# Side-chain swaps in a minibinder against a DUF3617 family protein

The surface this binder covers is a patch of beta strands and neighbouring loops, where nonpolar side chains lie among threonines and charged groups. It belongs to a DUF3617 family protein from a Rhodospirillaceae bacterium, and the sequence shown may be a single domain. The binder is helical and 82 residues long.

Target: MQHIPRAILSFALALGLAAPALAKTETIKGTSCWTGKLDMIATTKKDMGWTYKLDFTWLAEGNDKDKSLSGRCVGSGGMVGGKYQSSPFFCTINAADGSSYMSRGMGSPKGAKSTLFGGTGAFAGVTGTVTGGPAVKMHAPKGSFARCRADVVVRTLPD

Starting binder: MTPKEEFDALLDSLSPKQSSLVALVAFYANRGMMDSAEEAARRLEETPARSPEQRAKLMELARWILENPDEDIDSYPESKAQ

Modelled complex:
């Protein structure tokens, strides 16, 4: 709900009418699949750390298919006493028109959450979140890994 | 080369974009989401390939996945031997 305060009405007599900014929020369901390689160190089968670089394609569902994205992520993770640690990551995300943004977040086999920043082009000023479900193991060439995850993108673009 | 070796070589030759799209085709097909699987396959075909031969082999795999949505992709080499 937007209200025009009295100060804005008084200022309009100075010939400078400012319309309120109309942020638009989209909620887009899709699936990301990514492939990459781990750089891993370990002392036991239960105690290890890793970094990764991955490439992904995110395919938006249904009528939103033209909003599909691709990009790259870097991240890290580990296992301490057999317990998976949350995996911090950063991603670049690119649209077909060359506009881009970044995300940063935490992931695990059971889910992921991230926030959006660093928008360019059509995404200038973007904010939002991505919430991902469980990662599903996919077939991958030797020495690499592949996973897919259903995701929901909630992003807000300035007008 | 055996069918398994040809399959492994194909997968090793894929660009990152090709790899992620093949995974999307398989992911959606295995869930019975065939409209999404077909869309992923169309995008896969549009993705630049190293050669016409690589594209042909990759699209043969993608079509097999679409036609065999309940199969593990690891079954593909055996299907080619028949």
């Amino acid at each position: 709900m937007q209200h025009i305060p009295r100060a804005i009405l008084s200022f309009a007599l100075a010939l400078g009418l400012a319309a309120p900014a109309l942020a638009k929020t989209e909620t887009i369901k899709g699936t990301s699949c990514w492939t990459g390689k781990l750089d891993m160190i370990a002392t036991t089968k239960k105690d290890m750390g890793w970094t990764y670089k991955l490439d992904f394609t995110w395919l938006a569902e249904g009528n939103d298919k033209d909003k599909s994205l691709s990009g790259r992520c870097v991240g890290s993770g580990g296992m301490v006493g057999g317990k998976y640690q949350s995996s911090p990551f950063f991603c670049t995300i690119n649209a077909a028109d060359g506009s881009s943004y970044m995300s940063r977040g935490m992931g695990s086999p059971k889910g992921a959450k991230s926030t959006l920043f660093g928008g360019t082009g059509a995404f200038a000023g973007v904010t939002g979140t991505v919430t991902g479900g469980p990662a599903v193991k996919m077939h991958a060439p030797k020495g690499s890994f592949a996973r897919c995850r259903a995701d929901v993108v909630v992003r807000t673009l300035p007008d | 080369m055996t069918p398994k070796e040809e399959f492994d070589a194909l997968l090793d030759s894929l660009s990152p974009k090709q790899s992620s799209l093949v995974a999307l085709v398989a992911f959606y097909a295995n869930r019975g989401m065939m409209d999404s699987a077909e869309e992923a396959a169309r995008r896969l075909e549009e993705t630049p390939a190293r050669s016409p031969e690589q594209r042909a082999k990759l699209m043969e795999l993608a079509r097999w996945i679409l036609e065999n949505p309940d199969e593990d992709i690891d079954s593909y080499p055996e299907s080619k031997a028949q």

All structures here are predicted, and every verdict on binding is computed from their interfaces rather than measured. Each mutant is made from, and compared with, the baseline, meaning the best design so far. Swaps are always in the binder.

## Lysine in place of Arg43

Q: Arg43, in the binder's third helix, rests against the target's Leu59 and hydrogen-bonds to the backbone of its Lys65. Can lysine, also positively charged, do the same job?

A: Predicted affinity decreases sharply. Lysine still meets Leu59, but the hydrogen bond is gone. Charge alone appears insufficient, perhaps because lysine lacks arginine's reach and broad hydrogen-bonding tip.

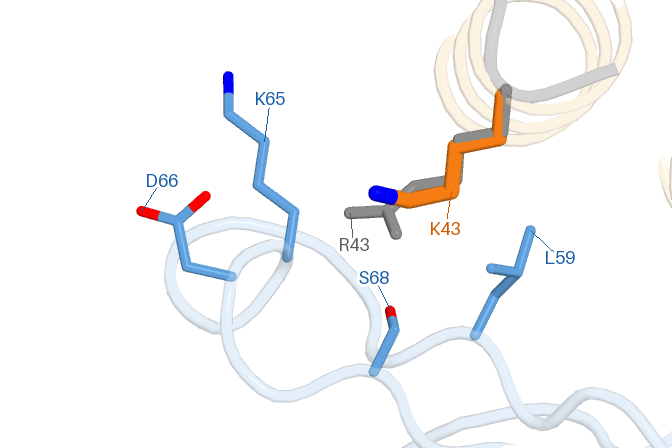
Lysine in place of Arg43 near the target's Leu59, Lys65 and Ser68, with the old side chain gray, the new one orange and target residues blue. Throughout, dashed lines are the polar contacts of just the one model drawn; the text follows the consensus of the predictions, so the two can differ.

## Arginine in place of Ser20, serine in place of Leu24, leucine in place of Phe27

Q: These positions line the second helix. Ser20 hydrogen-bonds to the target's Thr57, Leu24 covers its Thr31, Cys33, Thr57 and Leu59, and Phe27 lies against its Thr31, Val136, Met138 and Cys148. What happens when all three change?

A: The predicted effect is strongly negative, and the binder can no longer be placed reliably. Adding a bulky charge while trimming nonpolar side chains may spoil the fit, though no single swap can be blamed.

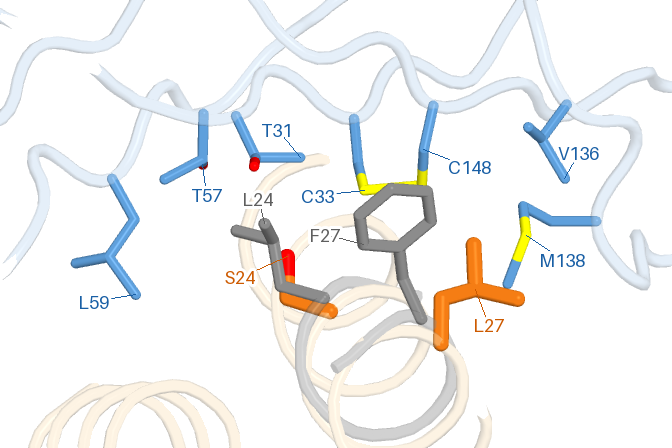
Leucine in place of Phe27 and serine in place of Leu24, laid onto the earlier pose near the target's Thr31, Cys33, Leu59 and Met138.

## Tyrosine in place of Arg43

Q: Tyrosine offers a ring and a hydroxyl. Can it take over Arg43's contact with the target's Leu59 and its bond to the Lys65 backbone?

A: There is a large decrease in predicted affinity. Yet tyrosine keeps both interactions and also touches the target's Ser68, while binder residues Tyr28 and Glu39 leave Leu59. The hydrogen bond is therefore not the whole story. Arginine's combination of length, flexibility and charge may be what suits this spot.

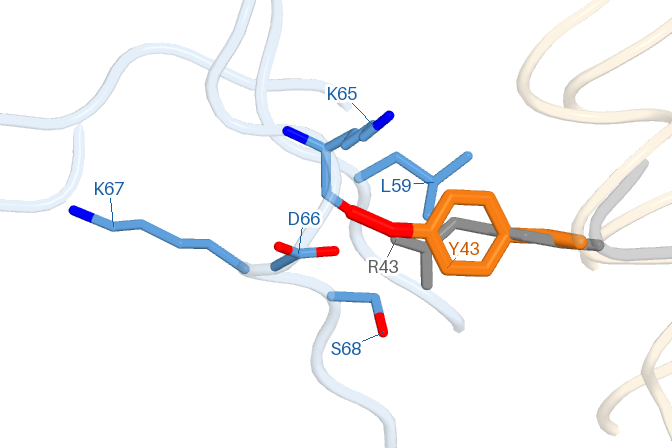
Tyrosine in place of Arg43 beside the target's Leu59, Lys65 and Ser68.

## Leucine in place of Arg31

Q: The binder's Arg31, in the second helix, only grazes the target's Val136. How does leucine fare beside that nonpolar neighbour?

A: Predicted affinity falls steeply, and no dependable pose emerges. So faint a contact does not explain the loss.

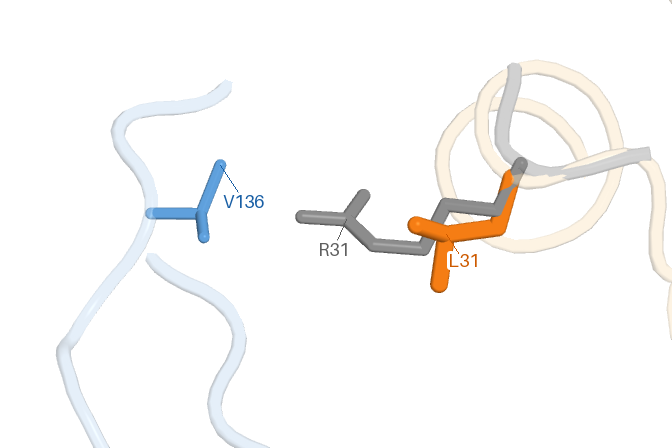
Leucine in place of Arg31, laid onto the earlier pose near the target's Val136.

## Tyrosine in place of Phe7

Q: Phe7, in the first helix, leans on His139 in a target loop. What does adding a hydroxyl do?

A: The predicted effect is negative. Tyrosine hardly reaches His139, suggesting that the polar group shifts the ring from its preferred position.

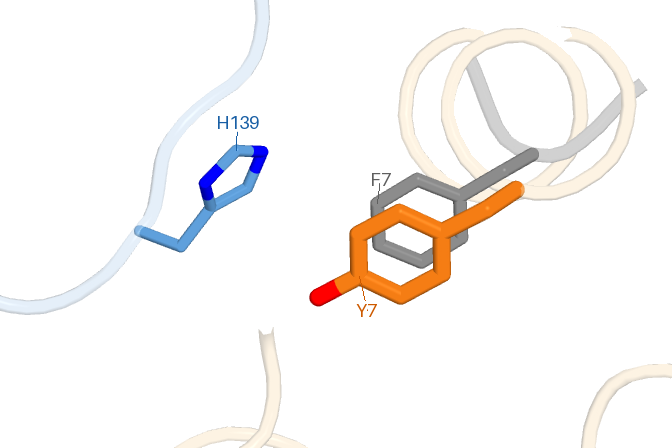
Tyrosine in place of Phe7 beside the target's His139.

## Methionine in place of Asp12 and Ala26, lysine in place of Tyr28

Q: Asp12 just brushes the target's Pro141, and Ala26 its Met138. Tyr28 hydrogen-bonds to the target's Thr31 and rests on both Thr31 and Leu59. Where does this combination lead?

A: Predicted affinity decreases. The methionines settle against Pro141 and Met138, and the binder's Glu46 gains a salt bridge to the target's Lys65. Lys28 keeps the bond to Thr31 but loses the ring's packing, and Arg43 loses its backbone bond. These losses may outweigh the gains, but the swaps cannot be judged separately.

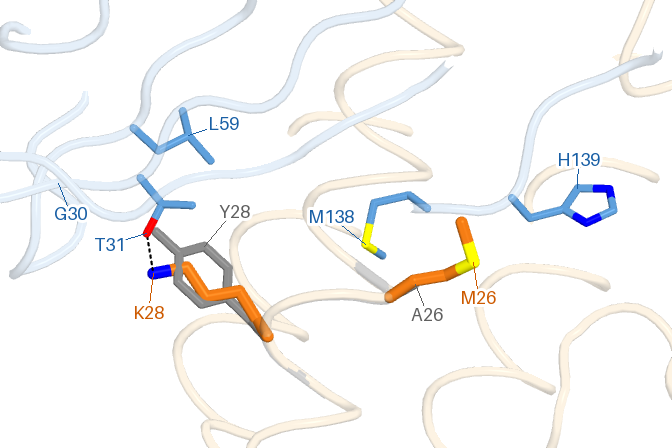
Lysine in place of Tyr28 and methionine in place of Ala26, with the target's Thr31, Leu59 and Met138.

## Isoleucine in place of Ser20

Q: Ser20 touches and hydrogen-bonds to Thr57 on a target strand. What comes of a larger, nonpolar side chain here?

A: The mutant's predicted affinity goes down. Isoleucine spreads across the target's Cys33, Trp34, Thr35, Asp55, Phe56 and Thr57, but it cannot make serine's hydrogen bond. Binder residues Phe7, Ser19 and Leu21 also lose contacts, so the extra bulk may be nudging the binder out of position.

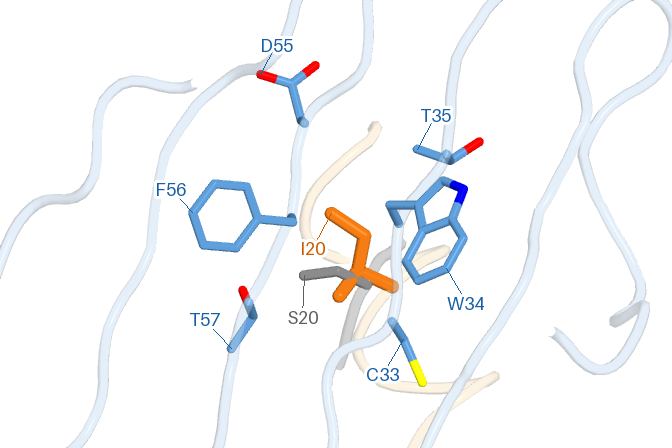
Isoleucine in place of Ser20 over the target's Cys33 to Thr35 and Asp55 to Thr57.

## Phenylalanine in place of Leu11, alanine in place of Leu24, tyrosine in place of Phe27

Q: Leu11 touches the target's Pro141. Leu24 covers the target's Thr31, Cys33, Thr57 and Leu59, and Phe27 meets its Thr31, Val136, Met138 and Cys148. What if two side chains grow and one shrinks?

A: Predicted affinity increases, and this mutant becomes the baseline with all three swaps. Phe11 spans the target's His139, Ala140 and Pro141, while the binder's Asp12 gains a hydrogen bond to the backbone of the target's Lys142. Tyr27 keeps the old ring's partners, and Ala24 retains only Cys33. A firmer hold on the loop is a plausible cause, though this mutant alone cannot assign credit.

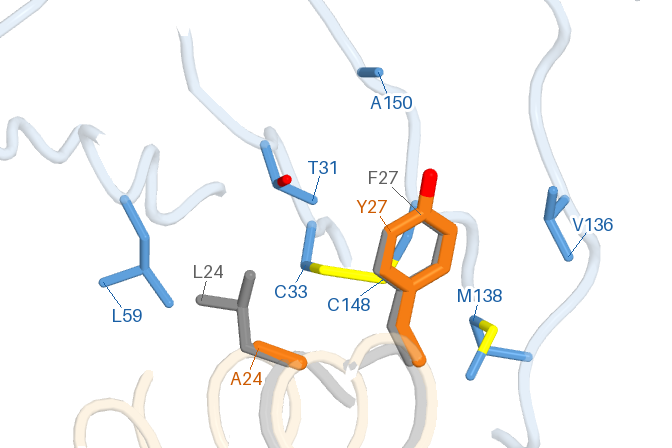
Tyrosine in place of Phe27 and alanine in place of Leu24, near the target's Thr31, Cys33, Val136, Met138 and Cys148.

## Leucine in place of Phe11

Q: Phe11 lies along the target's His139, Ala140 and Pro141. What if leucine returns while Ala24 and Tyr27 stay?

A: The predicted effect is large and negative. Leucine only skims the loop, and both Phe7's contact with His139 and Asp12's hydrogen bond disappear. This isolates Phe11 as important in this baseline, probably because its broad ring steadies the first helix against the loop.

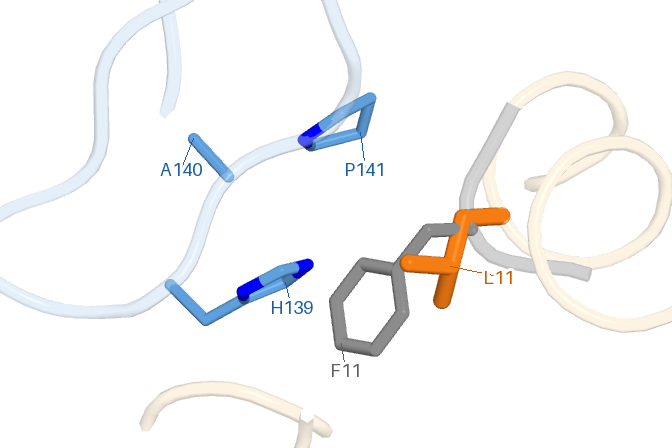
Leucine in place of Phe11 beside the target's His139, Ala140 and Pro141.

## Leucine in place of Phe11, valine in place of Pro16, isoleucine in place of Leu21

Q: Besides Phe11 on the loop, Pro16 touches the target's Asp55, and Leu21 its Thr57 and Leu59. Do branched side chains at 16 and 21 change how leucine fares at 11?

A: Predicted affinity again decreases greatly, this time with no trustworthy pose. Removing Phe11 is costly by itself, so little can be said of the other swaps except that they bring no rescue.

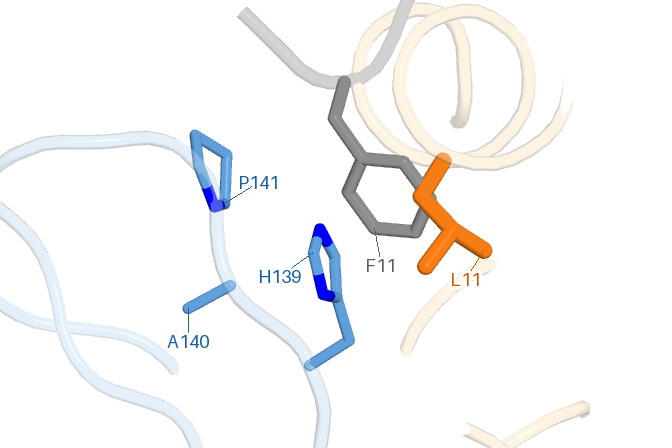
Leucine in place of Phe11 with the target's His139 to Pro141.

## Lysine in place of Tyr27

Q: Tyr27 sits against the target's Thr31, Val136, Met138 and Cys148. Can lysine's long chain stand in for the ring?

A: A large drop in predicted affinity follows, and the binder's placement becomes uncertain. This mostly nonpolar patch probably favors a flat ring over a flexible, charged chain.

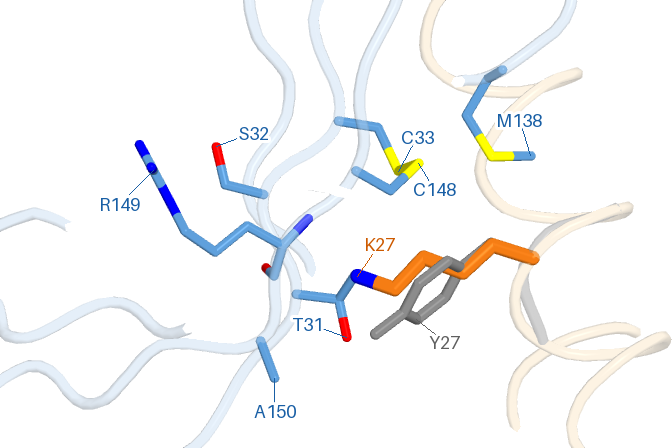
Lysine in place of Tyr27, laid onto the earlier pose near the target's Thr31, Met138 and Cys148.

## Methionine in place of Ala23

Q: Ala23, midway along the second helix, touches the target's Met138. What does a longer side chain do here?

A: The effect on predicted affinity is negative. Methionine adds contacts with the target's Cys33, Trp34, Thr35 and Ala146, but the binder's Ala24 parts from Cys33. The bulk may prop the helix away from the strands.

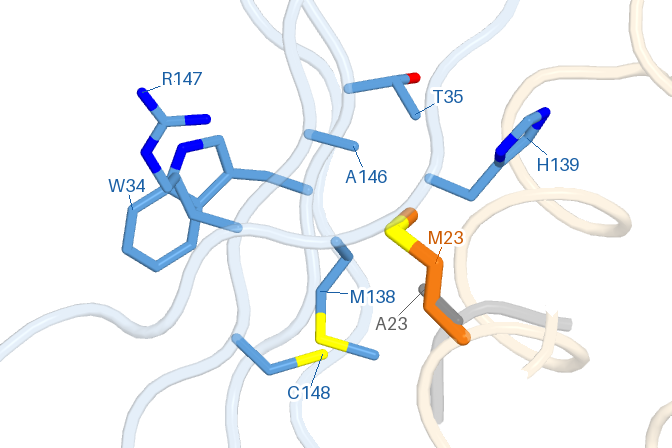
Methionine in place of Ala23 among the target's Trp34, Thr35, Met138 and Ala146.

## Glycine in place of Phe7

Q: Phe7 shares the target's His139 with Phe11. What happens without its side chain?

A: Predicted affinity decreases substantially. Glycine makes no lasting contact with the target, and Phe11 slips off the target's Pro141. Glycine may also loosen the helix. Together with the tyrosine result, this suggests a preference for an unmodified phenyl ring.

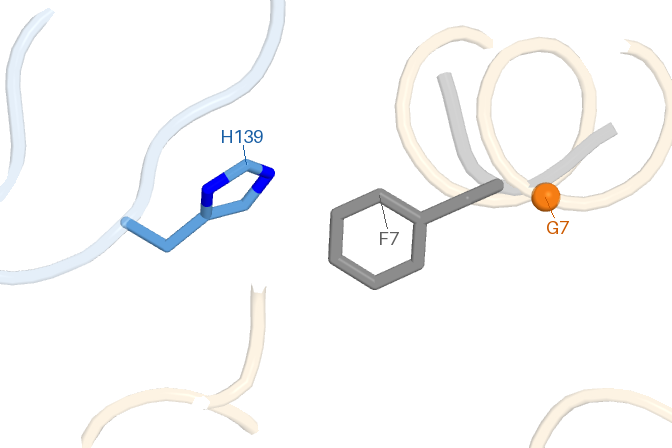
Glycine in place of Phe7 near the target's His139.

## Isoleucine in place of Ser20, alongside Phe11, Ala24 and Tyr27

Q: In this baseline, Ser20 only hovers near the target's Cys33, Trp34, Thr35, Asp55 and Thr57, without a hydrogen bond. How does isoleucine fare now?

A: The predicted effect is positive, and Ile20 joins the baseline. It covers the same strand residues as before, Phe56 included, but now no hydrogen bond is sacrificed and no other contact is lost. Ala24, a helical turn away, may leave it room, or Phe11 may hold the binder steadier. The same swap can have opposite effects in different surroundings.

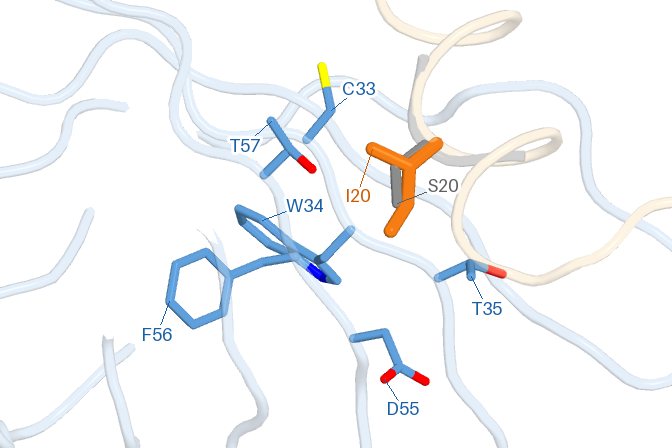
Isoleucine in place of Ser20 against the target's Cys33 to Thr35 and Asp55 to Thr57.

## Isoleucine in place of Ala26

Q: Ala26 is at the fringe of the target's Met138. What does isoleucine make of that position?

A: Predicted affinity is essentially unchanged, so the baseline keeps alanine. Isoleucine does meet Met138, but Phe11 loses the target's Pro141 and the binder's Asp74 loses its hydrogen bond to the target's His139. Gain and loss seem to cancel.

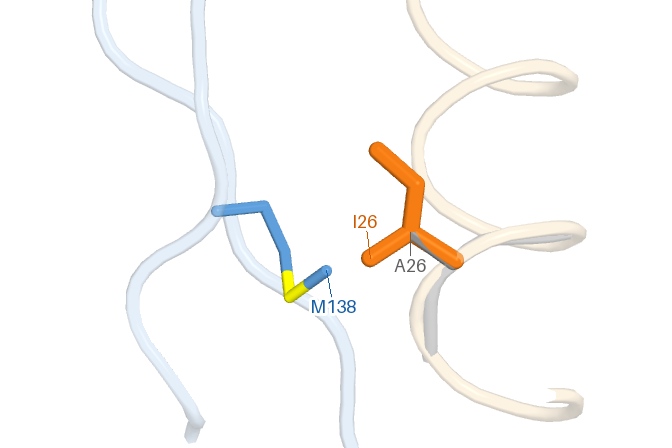
Isoleucine in place of Ala26 beside the target's Met138.

## The resulting design

The best design carries Phe11, Ile20, Ala24 and Tyr27. Its predicted affinity is far above that of the starting binder, and its interface is modelled with confidence.

Final binder: MTPKEEFDALFDSLSPKQSILVAAVAYYANRGMMDSAEEAARRLEETPARSPEQRAKLMELARWILENPDEDIDSYPESKAQ

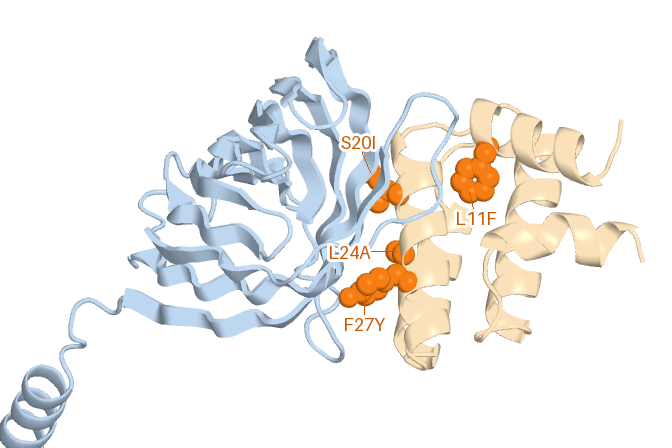
The final complex, with the target pale blue, the binder pale orange and side chains that differ from the start as orange spheres.

## What this target wants

On the target's His139 to Pro141 loop, the predictions favor phenylalanine at binder positions 7 and 11, accompanied by hydrogen bonds from Asp12 and Asp74. Across the strands, they favor a small residue at 23 and isoleucine at 20, the latter only in the company of Phe11, Ala24 and Tyr27. An aromatic ring at 27 suits the target's Val136, Met138 and Cys148, while the binder's Tyr28 links the target's Thr31 and Leu59. Arginine is preferred at binder position 43, by the backbone of the target's Lys65, and at 31, for reasons the contacts leave open.

The predictions argue against shrinking the rings at 7 and 11, adding a hydroxyl at 7, putting a charge at 27 or crowding position 23. Extra contacts appear to help only when the existing ones stay in place.